Tuning an antibody against a DUF6922 protein

The target is a DUF6922 domain-containing protein from Candidatus Woesebacteria, and the sequence used here may be just one domain of it. The site is a lysine-rich surface of helices and loops with exposed hydrophobic side chains. The binder is an antibody Fv.

Target sequence: MSNKQFPSGLQAVLWSKNLNDLDTDKDKNYIINQVLAFGFLEHLQWLFKTYPKEVVKKTFLNNPIRTYSVKSLDFIKLILFGKKQVDLDEKKYVQHSL

Starting design: VH: QVQLVQSGAEVKKPGASVKVSCKASGFTIIFNYIHWVRQAPGQRLEWMGWIDIIRDDTIYDAKFQGRVTITRDTSASTAYMELSSLRSEDTAVYYCARSYSLDRGFDVWGQGTLVTVSS VL: DIVMTQSPDSLAVSLGERATINCKSSQSLFSDDLGKDGLAWYQQKPGQPPKLLIYWASSRESGVPDRFSGSGSGTDFTLTISSLQAEDVAVYYCKQDGIYSTFGGGTKVEIK

Predicted starting complex, target first:
């Protein structure tokens, strides 16, 4: 049986998929982007324990989902790269109203 | 104040082991890699290996494979490096250093720990 | 194993003049995922730990003076000190960054 020990509140972060059906390999892009964009500290800790940091970074760079706020994107740049000034096409990451 | 603080200098005989500690303060260590680097007197810097703190995964340079063990205690925000079967040529200053990712460089360094191996 | 070769081994430069240090890797350091080269430069003064100057070949670390710049890509990299100051007397190291890390042999910079 797979590891089913998820941090509290992960279902609210991964709202498009039932945790009982979650596959950390198949759903990797969804899981990484959603947890980076909306996760609290315990969700981020779970994420970096579940995936090597280099895998999280590669997915973030190459397979973005447009689900981030400007603030969450800036925070994640700090976590992954140690600075906010990272040359990204932010249109691929940030949701825009209007 | 972000820093890495290492344990004090050690004097060892050939064949012994040494364990150096590296305590993080001013930041959470769990999202980082901790690297170990040594420098013999008058010599170049020599990378020994790293640990991914939260995953407890390690990689060692081939030169040290089998003699070096890098560990951590996440609750103490501390990494450790143990070098066994010490020889006189292991006399060096041993540094720990932090990186955010494996391609980002080492932005915070410990003060260094002198390990002297003499008979 | 990636080999890092620095040149020259030592360099004497007059105060206020340009110092140029070269670093060559045996393999390309370019990361397609990042769009950057995994190459860093460090300054080390006697009795001190190394200090990060440049990462990603050309990105200056916070607090590093503008006179330090990195350039190059792939296998050939350069650290330039545009106007050497007295406090810049040190040994400079390049390092390739990856699953494994390798330091260059160092370049000692002195006042002429």
């Amino acid at each position: 049986m797979s590891n089913k020990q998820f941090p509290s509140g992960l279902q609210a972060v991964l709202w498009s998929k039932n945790l009982n059906d979650l596959d950390t390999d198949k759903d990797k892009n969804y899981i990484i982007n959603q947890v980076l964009a909306f996760g609290f500290l315990e969700h981020l800790q779970w994420l970096f324990k579940t995936y090597p940091k280099e895998v999280v970074k590669k997915t973030f760079l190459n397979n973005p989902i447009r689900t981030y706020s400007v603030k969450s994107l800036d925070f994640i740049k700090l976590i992954l790269f140690g600075k906010k000034q990272v040359d990204l096409d932010e249109k691929k990451y940030v949701q825009h109203s209007l | 104040q972000v820093q890495l603080v290492q344990s004090g200098a050690e004097v060892k005989k050939p064949g012994a082991s040494v364990k150096v500690s590296c305590k993080a303060s001013g930041f959470t260590i769990i999202f980082n890699y901790i690297h170990w680097v040594r420098q013999a007197p008058g010599q170049r810097l020599e990378w020994m290996g790293w640990i991914d703190i939260i995953r407890d995964d390690t990689i060692y340079d081939a030169k040290f494979q089998g003699r070096v063990t890098i560990t951590r205690d996440t609750s103490a925000s501390t990494a450790y490096m143990e070098l066994s079967s010490l020889r006189s040529e292991d006399t060096a200053v041993y540094y720990c250093a932090r990186s955010y990712s494996l391609d980002r460089g080492f932005d915070v360094w410990g003060q260094g720990t002198l390990v002297t191996v003499s008979s | 194993d990636i080999v890092m070769t620095q040149s020259p081994d030592s360099l004497a430069v007059s105060l206020g003049e340009r110092a140029t240090i070269n670093c060559k890797s045996s393999q390309s350091l370019f990361s397609d995922d990042l769009g950057k080269d995994g190459l860093a430069w460090y300054q080390q003064k006697p009795g001190q730990p190394p200090k990060l100057l440049i990462y990603w070949a050309s990105s200056r670390e916070s607090g590093v003076p503008d006179r330090f710049s990195g350039s190059g890509s792939g296998t050939d990299f350069t650290l330039t000190i545009s106007s050497l100051q007295a406090e810049d007397v040190a040994v400079y190291y390049c390092k390739q960054d990856g699953i494994y890390s390798t330091f260059g042999g160092g370049t000692k910079v002195e006042i002429k």

All structures and binding effects here are computed by a model, and none is measured. Antibody residues carry H: for the heavy chain or L: for the light, numbered sequentially along each, while target residues have no prefix. Each mutant is built on the current lead, initially the starting design, and compared with it.

H:p.Tyr33Lys replaces a CDR-H1 ring that rests on Lys53 and hydrogen-bonds to Glu54. Predicted affinity drops sharply. The model cannot place this mutant confidently. Lysine might pair with Glu54, but losing the ring and bringing positive charge near Lys53 probably cost more.

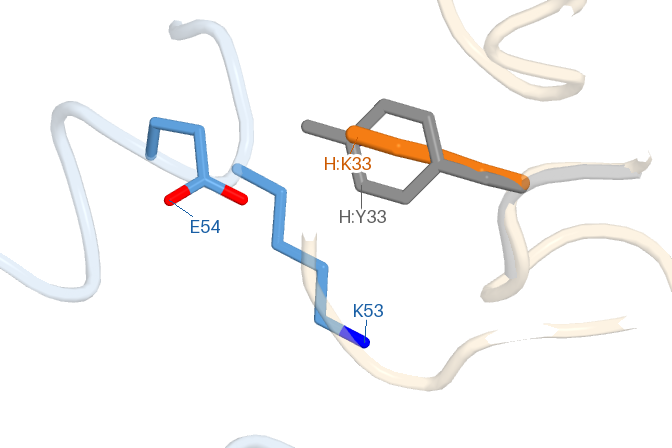
H:p.Tyr33Lys laid onto the earlier pose beside Lys53 and Glu54, with the old side chain gray, the new one orange and target residues blue. Throughout, dashed lines are the polar contacts of just the one model drawn; the text follows the consensus of the predictions, so the two can differ.

H:p.Asn32Asp changes the neighboring residue, which only grazes Lys53. The result is a better predicted binder, and it becomes the current lead. The aspartate also touches Lys53 only lightly, but a negative charge of nearly the same shape plausibly suits that lysine.

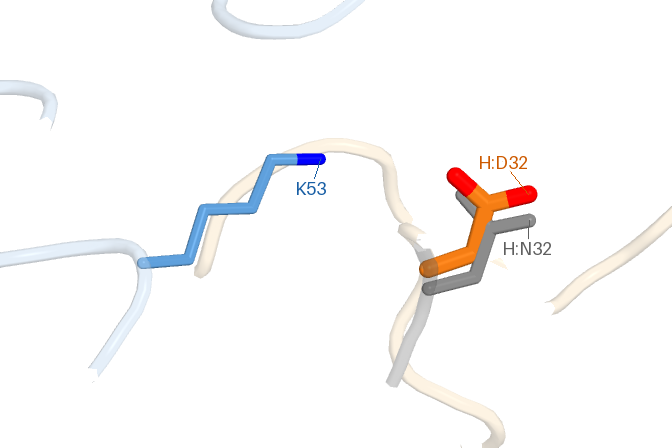
H:p.Asn32Asp beside Lys53.

H:p.Arg55His comes with H:p.Asp103Ser. The CDR-H2 arginine hydrogen-bonds to the backbone of Lys49 and Thr50 and lies against Lys49, Tyr51 and Pro52. The CDR-H3 aspartate forms a salt bridge with Lys57, close to the like-charged Glu54. The computed effect is strongly unfavorable. No reliable pose emerges. Histidine lacks arginine's reach and serine lacks a charge, so either could be responsible.

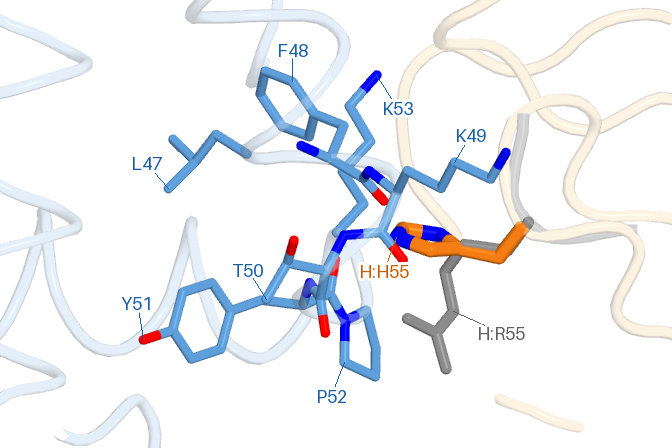
H:p.Arg55His laid onto the earlier pose, with the target stretch from Leu47 to Lys53.

H:p.Ile54Leu rearranges a CDR-H2 side chain that sits against Gln45, Phe48 and Lys49. This mutant is expected to bind less tightly than the current lead. Leucine keeps the same partners, but H:Arg55 picks up Phe48 and loses its hydrogen bond to Thr50. Moving the branch point may disturb how the loop sits.

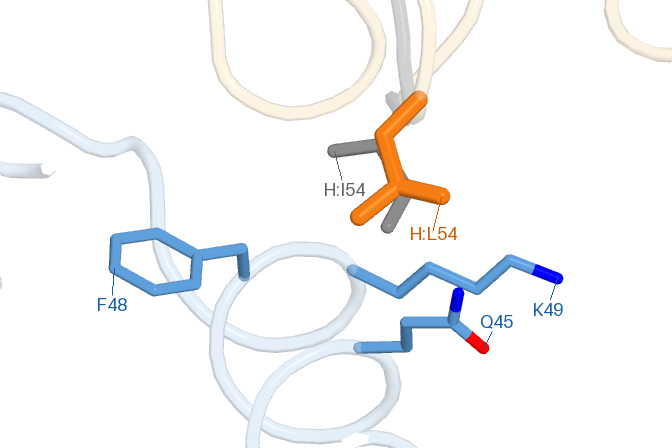
H:p.Ile54Leu with Gln45, Phe48 and Lys49.

H:p.Tyr33Thr and H:p.Leu102Tyr alter the ring on Lys53 and a CDR-H3 leucine that touches Glu54 and hydrogen-bonds to it through the backbone. Modelled affinity falls steeply. The pose becomes uncertain. Both mutants that remove H:Tyr33 suggest the ring matters, though here the extra bulk at H:102 could also be at fault.

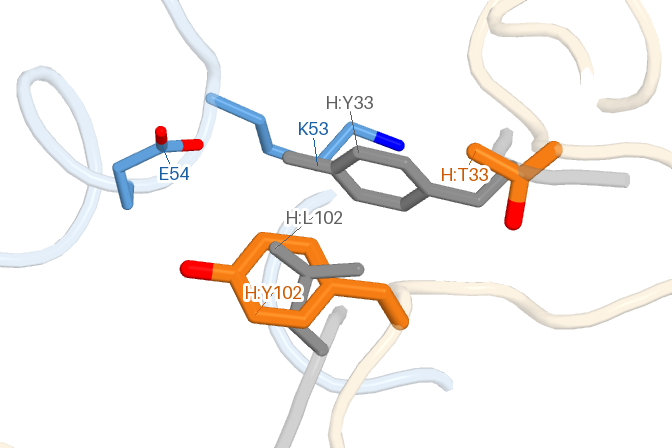
H:p.Leu102Tyr and H:p.Tyr33Thr with Lys53 and Glu54.

H:p.Asp56Gly in CDR-H2 and L:p.Ser31Asp in CDR-L1 change residues with no lasting target contact. Together they make a better predicted binder and are carried forward. Neither new residue settles on the target, although H:Arg55 gains contact with Phe48. Glycine may relax the loop, or the charges may be better placed, but the contacts do not establish a cause.

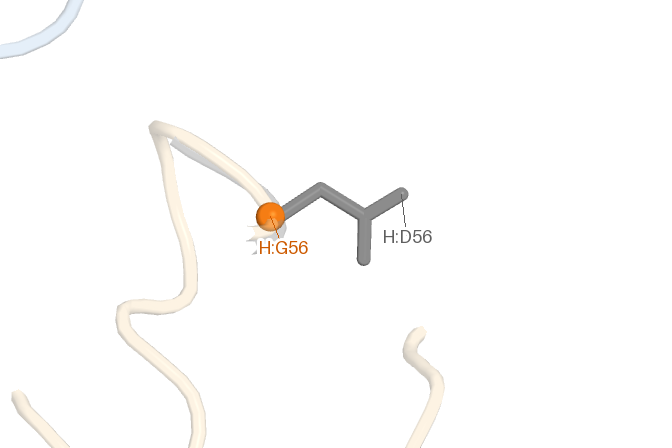
H:p.Asp56Gly, with no target residue near enough to draw.

H:p.Asp103Glu lengthens the partner of Lys57, while L:p.Tyr55Arg replaces a framework ring that leans on and hydrogen-bonds to Lys83. The predicted effect is very unfavorable. The glutamate lies against Phe81 and forms no bridge to Lys57. The arginine hydrogen-bonds to the Phe81 backbone but crowds the positive Lys83. Lost attraction and new repulsion could both contribute.

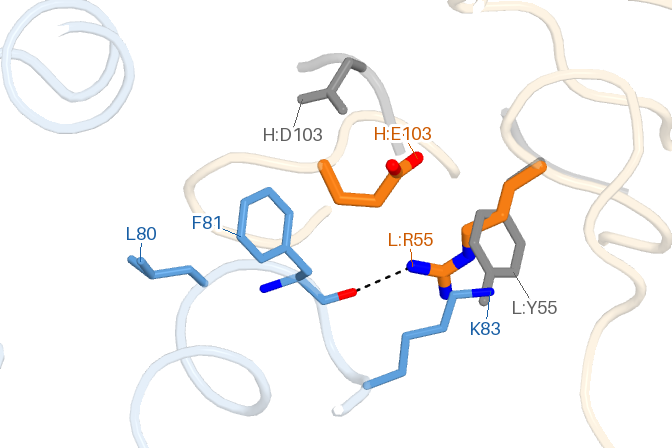
H:p.Asp103Glu and L:p.Tyr55Arg with Leu80, Phe81 and Lys83, the old binder laid onto the new pose.

L:p.Ala57Asp adds a charge at a CDR-L2 position clear of the target. The mutant is expected to bind about as well as the current lead, which stays. The aspartate finds no partner either, so negative charge alone seems insufficient, even against a lysine-rich target.

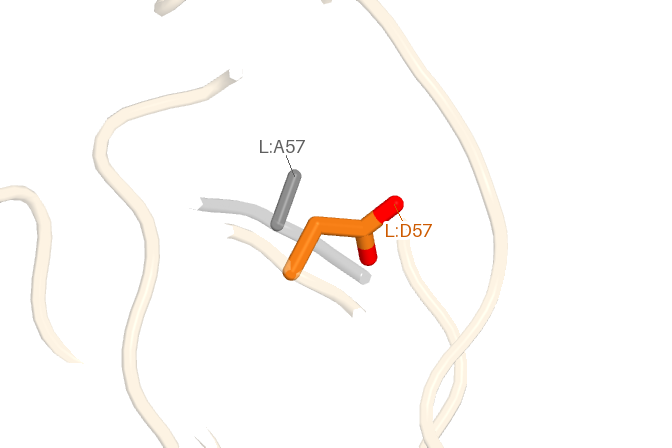
L:p.Ala57Asp, with no target residue within drawing range.

L:p.Asp33Val removes a CDR-L1 salt bridge to Lys58 and a hydrogen bond to Asn62. Predicted affinity is roughly maintained, and the lead is unchanged. Valine nestles against Lys58 and Leu61, so hydrophobic contact may make up for the polar bonds.

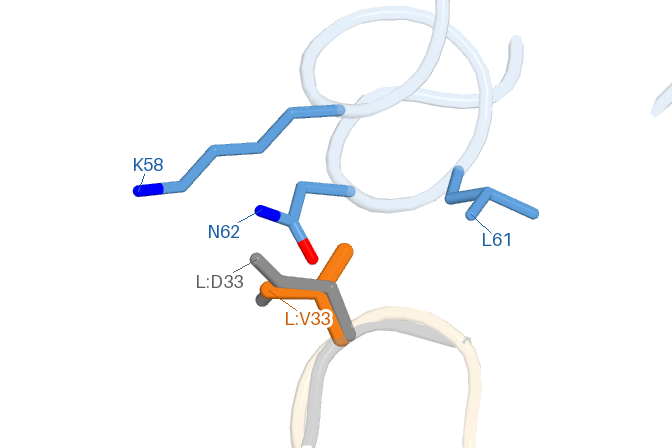
L:p.Asp33Val with Lys58, Leu61 and Asn62.

H:p.Tyr100Asp and H:p.Arg104Phe both fall in CDR-H3. The tyrosine covers Phe81 and Gly82 and makes a backbone hydrogen bond to Lys53, while the arginine hydrogen-bonds to the Phe81 backbone. The pair gives a worse predicted binder. Aspartate keeps the backbone bond but loses the packing. Phenylalanine meets Phe81 and Lys84, and L:Tyr55 and L:Trp56 gain Lys84 while losing, respectively, the Lys83 hydrogen bond and the Phe81 contact. Uncovering Phe81 is a plausible cost, though the mutations cannot be separated.

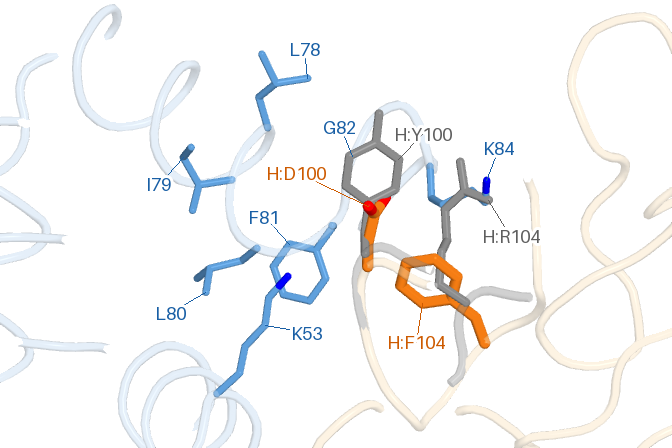
H:p.Tyr100Asp and H:p.Arg104Phe with Lys53, Leu78 through Gly82, and Lys84.

H:p.Ile54Val trims the residue against Gln45, Phe48 and Lys49, and H:p.Asp103Leu removes the charge facing Lys57. The computed effect is unfavorable. Valine no longer reaches Gln45, and leucine makes no steady contact. L:Trp56 gains Lys83, but this apparently cannot offset the thinner packing, the missing salt bridge, or both.

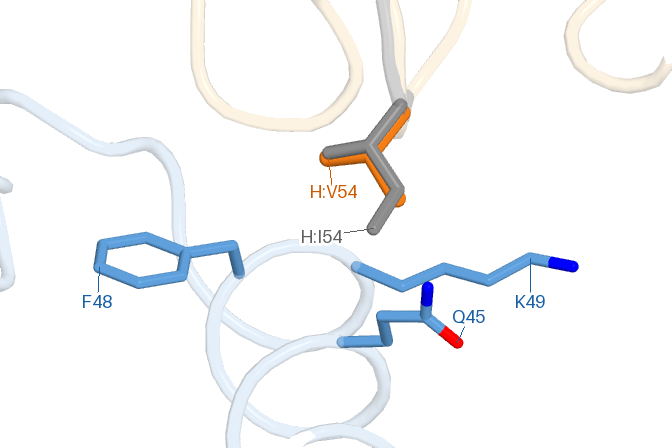
H:p.Ile54Val with Gln45, Phe48 and Lys49.

H:p.Arg55Tyr and L:p.Asp33Trp put rings in place of the arginine spanning Phe48 to Pro52 and the aspartate engaging Lys58 and Asn62. This mutant is predicted to bind far more weakly than the current lead. It has no trustworthy pose. Tyrosine probably cannot reproduce the arginine's hydrogen bonds to the backbone, and tryptophan may be too large where valine fits.

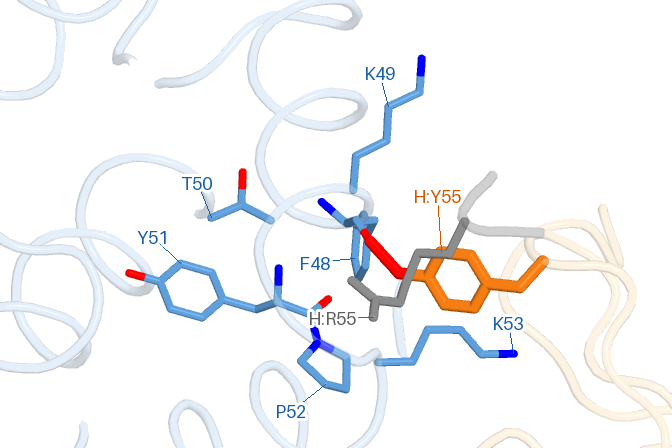
H:p.Arg55Tyr with the target stretch from Phe48 to Lys53.

L:p.Leu34Met changes a CDR-L1 residue that brushes Leu61 and Phe81. Modelled affinity holds about steady, so the lead keeps its leucine. Methionine makes fuller contact with both and with Lys57, a reminder that more contact need not improve a prediction.

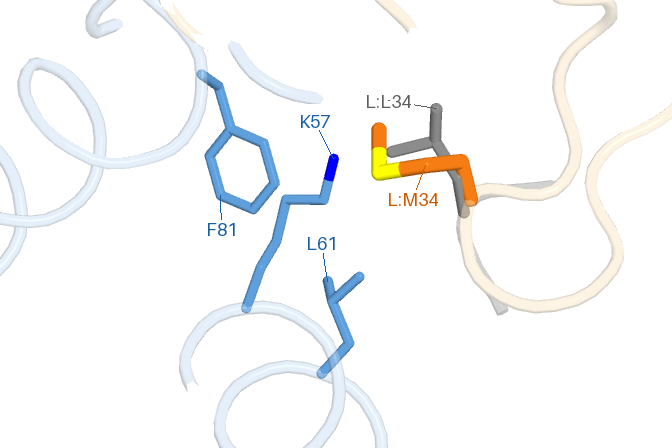
L:p.Leu34Met with Lys57, Leu61 and Phe81.

H:p.Ile30Leu alters a CDR-H1 residue just within reach of Gln45. There is no real change in predicted binding, and the mutation is not kept. Leucine sits more firmly on Gln45 while H:Phe31 loses Ile79, possibly an even trade.

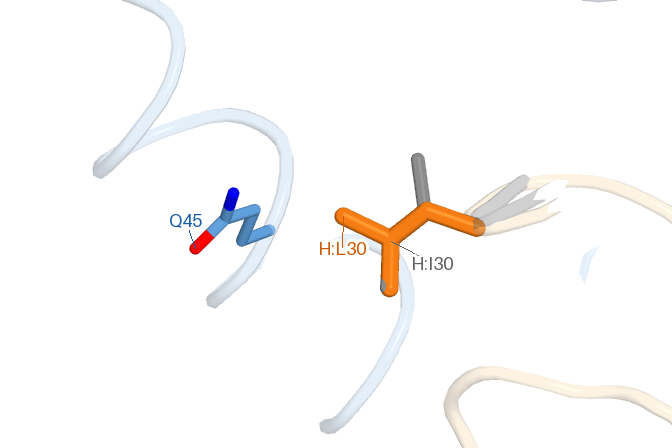
H:p.Ile30Leu beside Gln45.

H:p.Asp32Asn restores the original asparagine where the current lead now shows a salt bridge to Lys53, and L:p.Leu34Val shortens the leucine near Leu61 and Phe81. The computed effect is about neutral, leaving the lead in place. Asparagine only skims Lys53, and valine lightly touches Lys57 and Leu61. Given the earlier gain from aspartate, this is puzzling. Its benefit may depend on context, or valine may compensate.

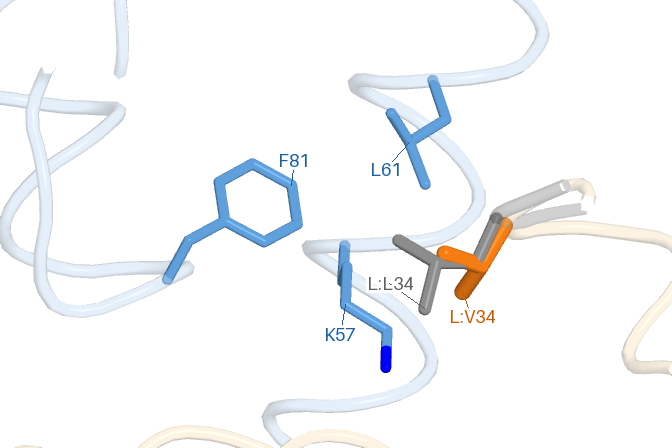
L:p.Leu34Val with Lys57, Leu61 and Phe81.

H:p.Arg104Thr changes, by itself, the arginine bonded to the Phe81 backbone. The mutant is expected to bind more tightly and becomes the current lead. Threonine tucks against Phe81 and Lys84, H:Asp107 gains a salt bridge to Lys84, H:Tyr33 packs against Glu54, and H:Asp103 is no longer close to Glu54. H:Ser101 trades its hydrogen bond to Lys57 for one to the Leu80 backbone, and L:Tyr55 loses its bond to Lys83. Removing a long, positive side chain probably lets Lys84 approach. Phenylalanine also reaches Lys84, but without that salt bridge and alongside the loss of H:Tyr100.

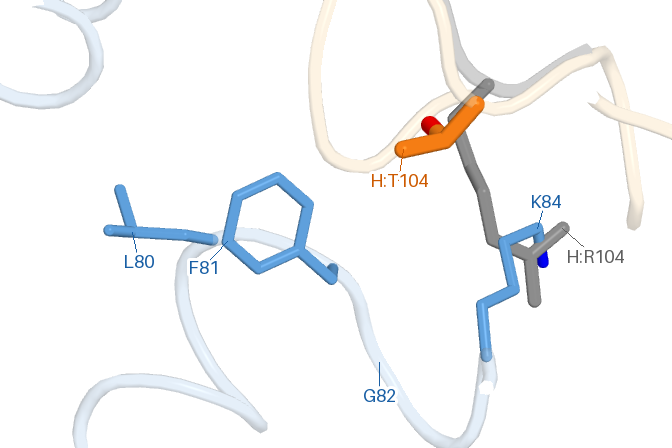
H:p.Arg104Thr with Leu80, Phe81, Gly82 and Lys84.

H:p.Tyr100Leu replaces the ring over Phe81 and Gly82, and L:p.Glu61Gln neutralizes a CDR-L2 residue now salt-bridged to Lys84. Predicted affinity decreases. Leucine retains only the backbone bond to Lys53, and glutamine hardly reaches Lys84. Several recent gains unravel too, including H:Thr104 on Phe81 and the H:Ser101 bond to Leu80. The ring may help organize CDR-H3, although the lost charge could equally matter.

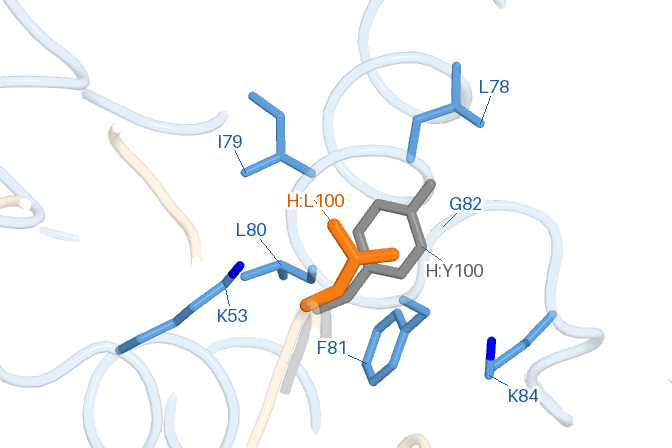
H:p.Tyr100Leu with Lys53, Leu78 through Gly82, and Lys84.

H:p.Asp32Tyr exchanges the salt-bridge partner of Lys53 for a ring. It makes a worse predicted binder. Tyrosine scarcely touches Lys53, H:Phe31 loses Gln45, and H:Asp107 loses its bridge to Lys84, though L:Lys36 gains one to Asp87. Since neutral asparagine is tolerated in the earlier pair, bulk may matter as well as charge.

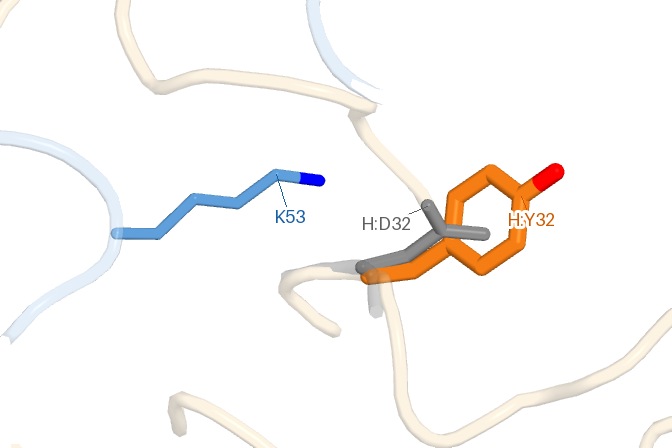
H:p.Asp32Tyr beside Lys53.

The best design overall carries H:p.Asn32Asp, H:p.Asp56Gly, H:p.Arg104Thr and L:p.Ser31Asp. It is predicted to bind far better than the starting design, with a confidently modelled interface.

Final design: VH: QVQLVQSGAEVKKPGASVKVSCKASGFTIIFDYIHWVRQAPGQRLEWMGWIDIIRGDTIYDAKFQGRVTITRDTSASTAYMELSSLRSEDTAVYYCARSYSLDTGFDVWGQGTLVTVSS VL: DIVMTQSPDSLAVSLGERATINCKSSQSLFDDDLGKDGLAWYQQKPGQPPKLLIYWASSRESGVPDRFSGSGSGTDFTLTISSLQAEDVAVYYCKQDGIYSTFGGGTKVEIK

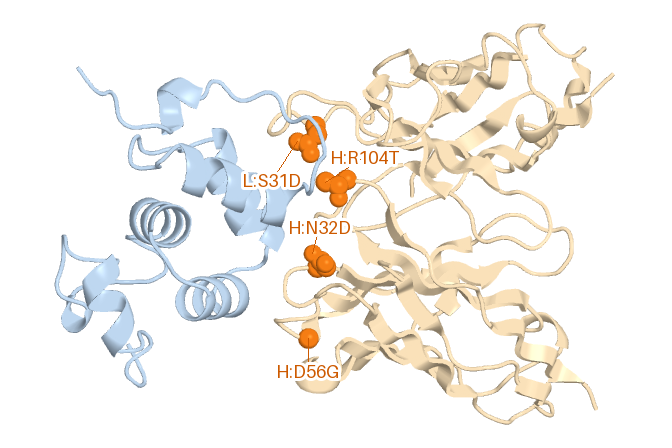
The whole final complex, with the target pale blue, the antibody pale orange and side chains that differ from the start as orange spheres.

The predictions favor hydrophobic cover for two parts of this target. Around Phe48, H:Phe31, never mutated here, also reaches Leu41, Leu44, Gln45 and Ile79, while H:54 does best as isoleucine. Around Phe81, the favored arrangement has rings at H:100, L:55 and L:56 and a small, uncharged threonine at H:104. Between the two, it keeps H:Tyr33 on Lys53 and Glu54, H:Leu102 on Glu54, and the long H:Arg55 bonded to the backbone of Lys49 and Thr50. Much of this evidence comes from paired mutations, so individual roles remain inferences.

The predictions also favor acids placed where lysines can reach them: H:Asp32 for Lys53, H:Asp103 for Lys57, and H:Asp107 and L:Glu61 for Lys84. H:Gly56 and L:Asp31 are supported only as a pair, and H:30, L:33, L:34 and L:57 tolerate some variation. What the models suggest avoiding is positive charge beside the target's lysines, bulk at H:32, and the loss of H:Tyr33, H:Arg55, H:Tyr100 or H:Asp103.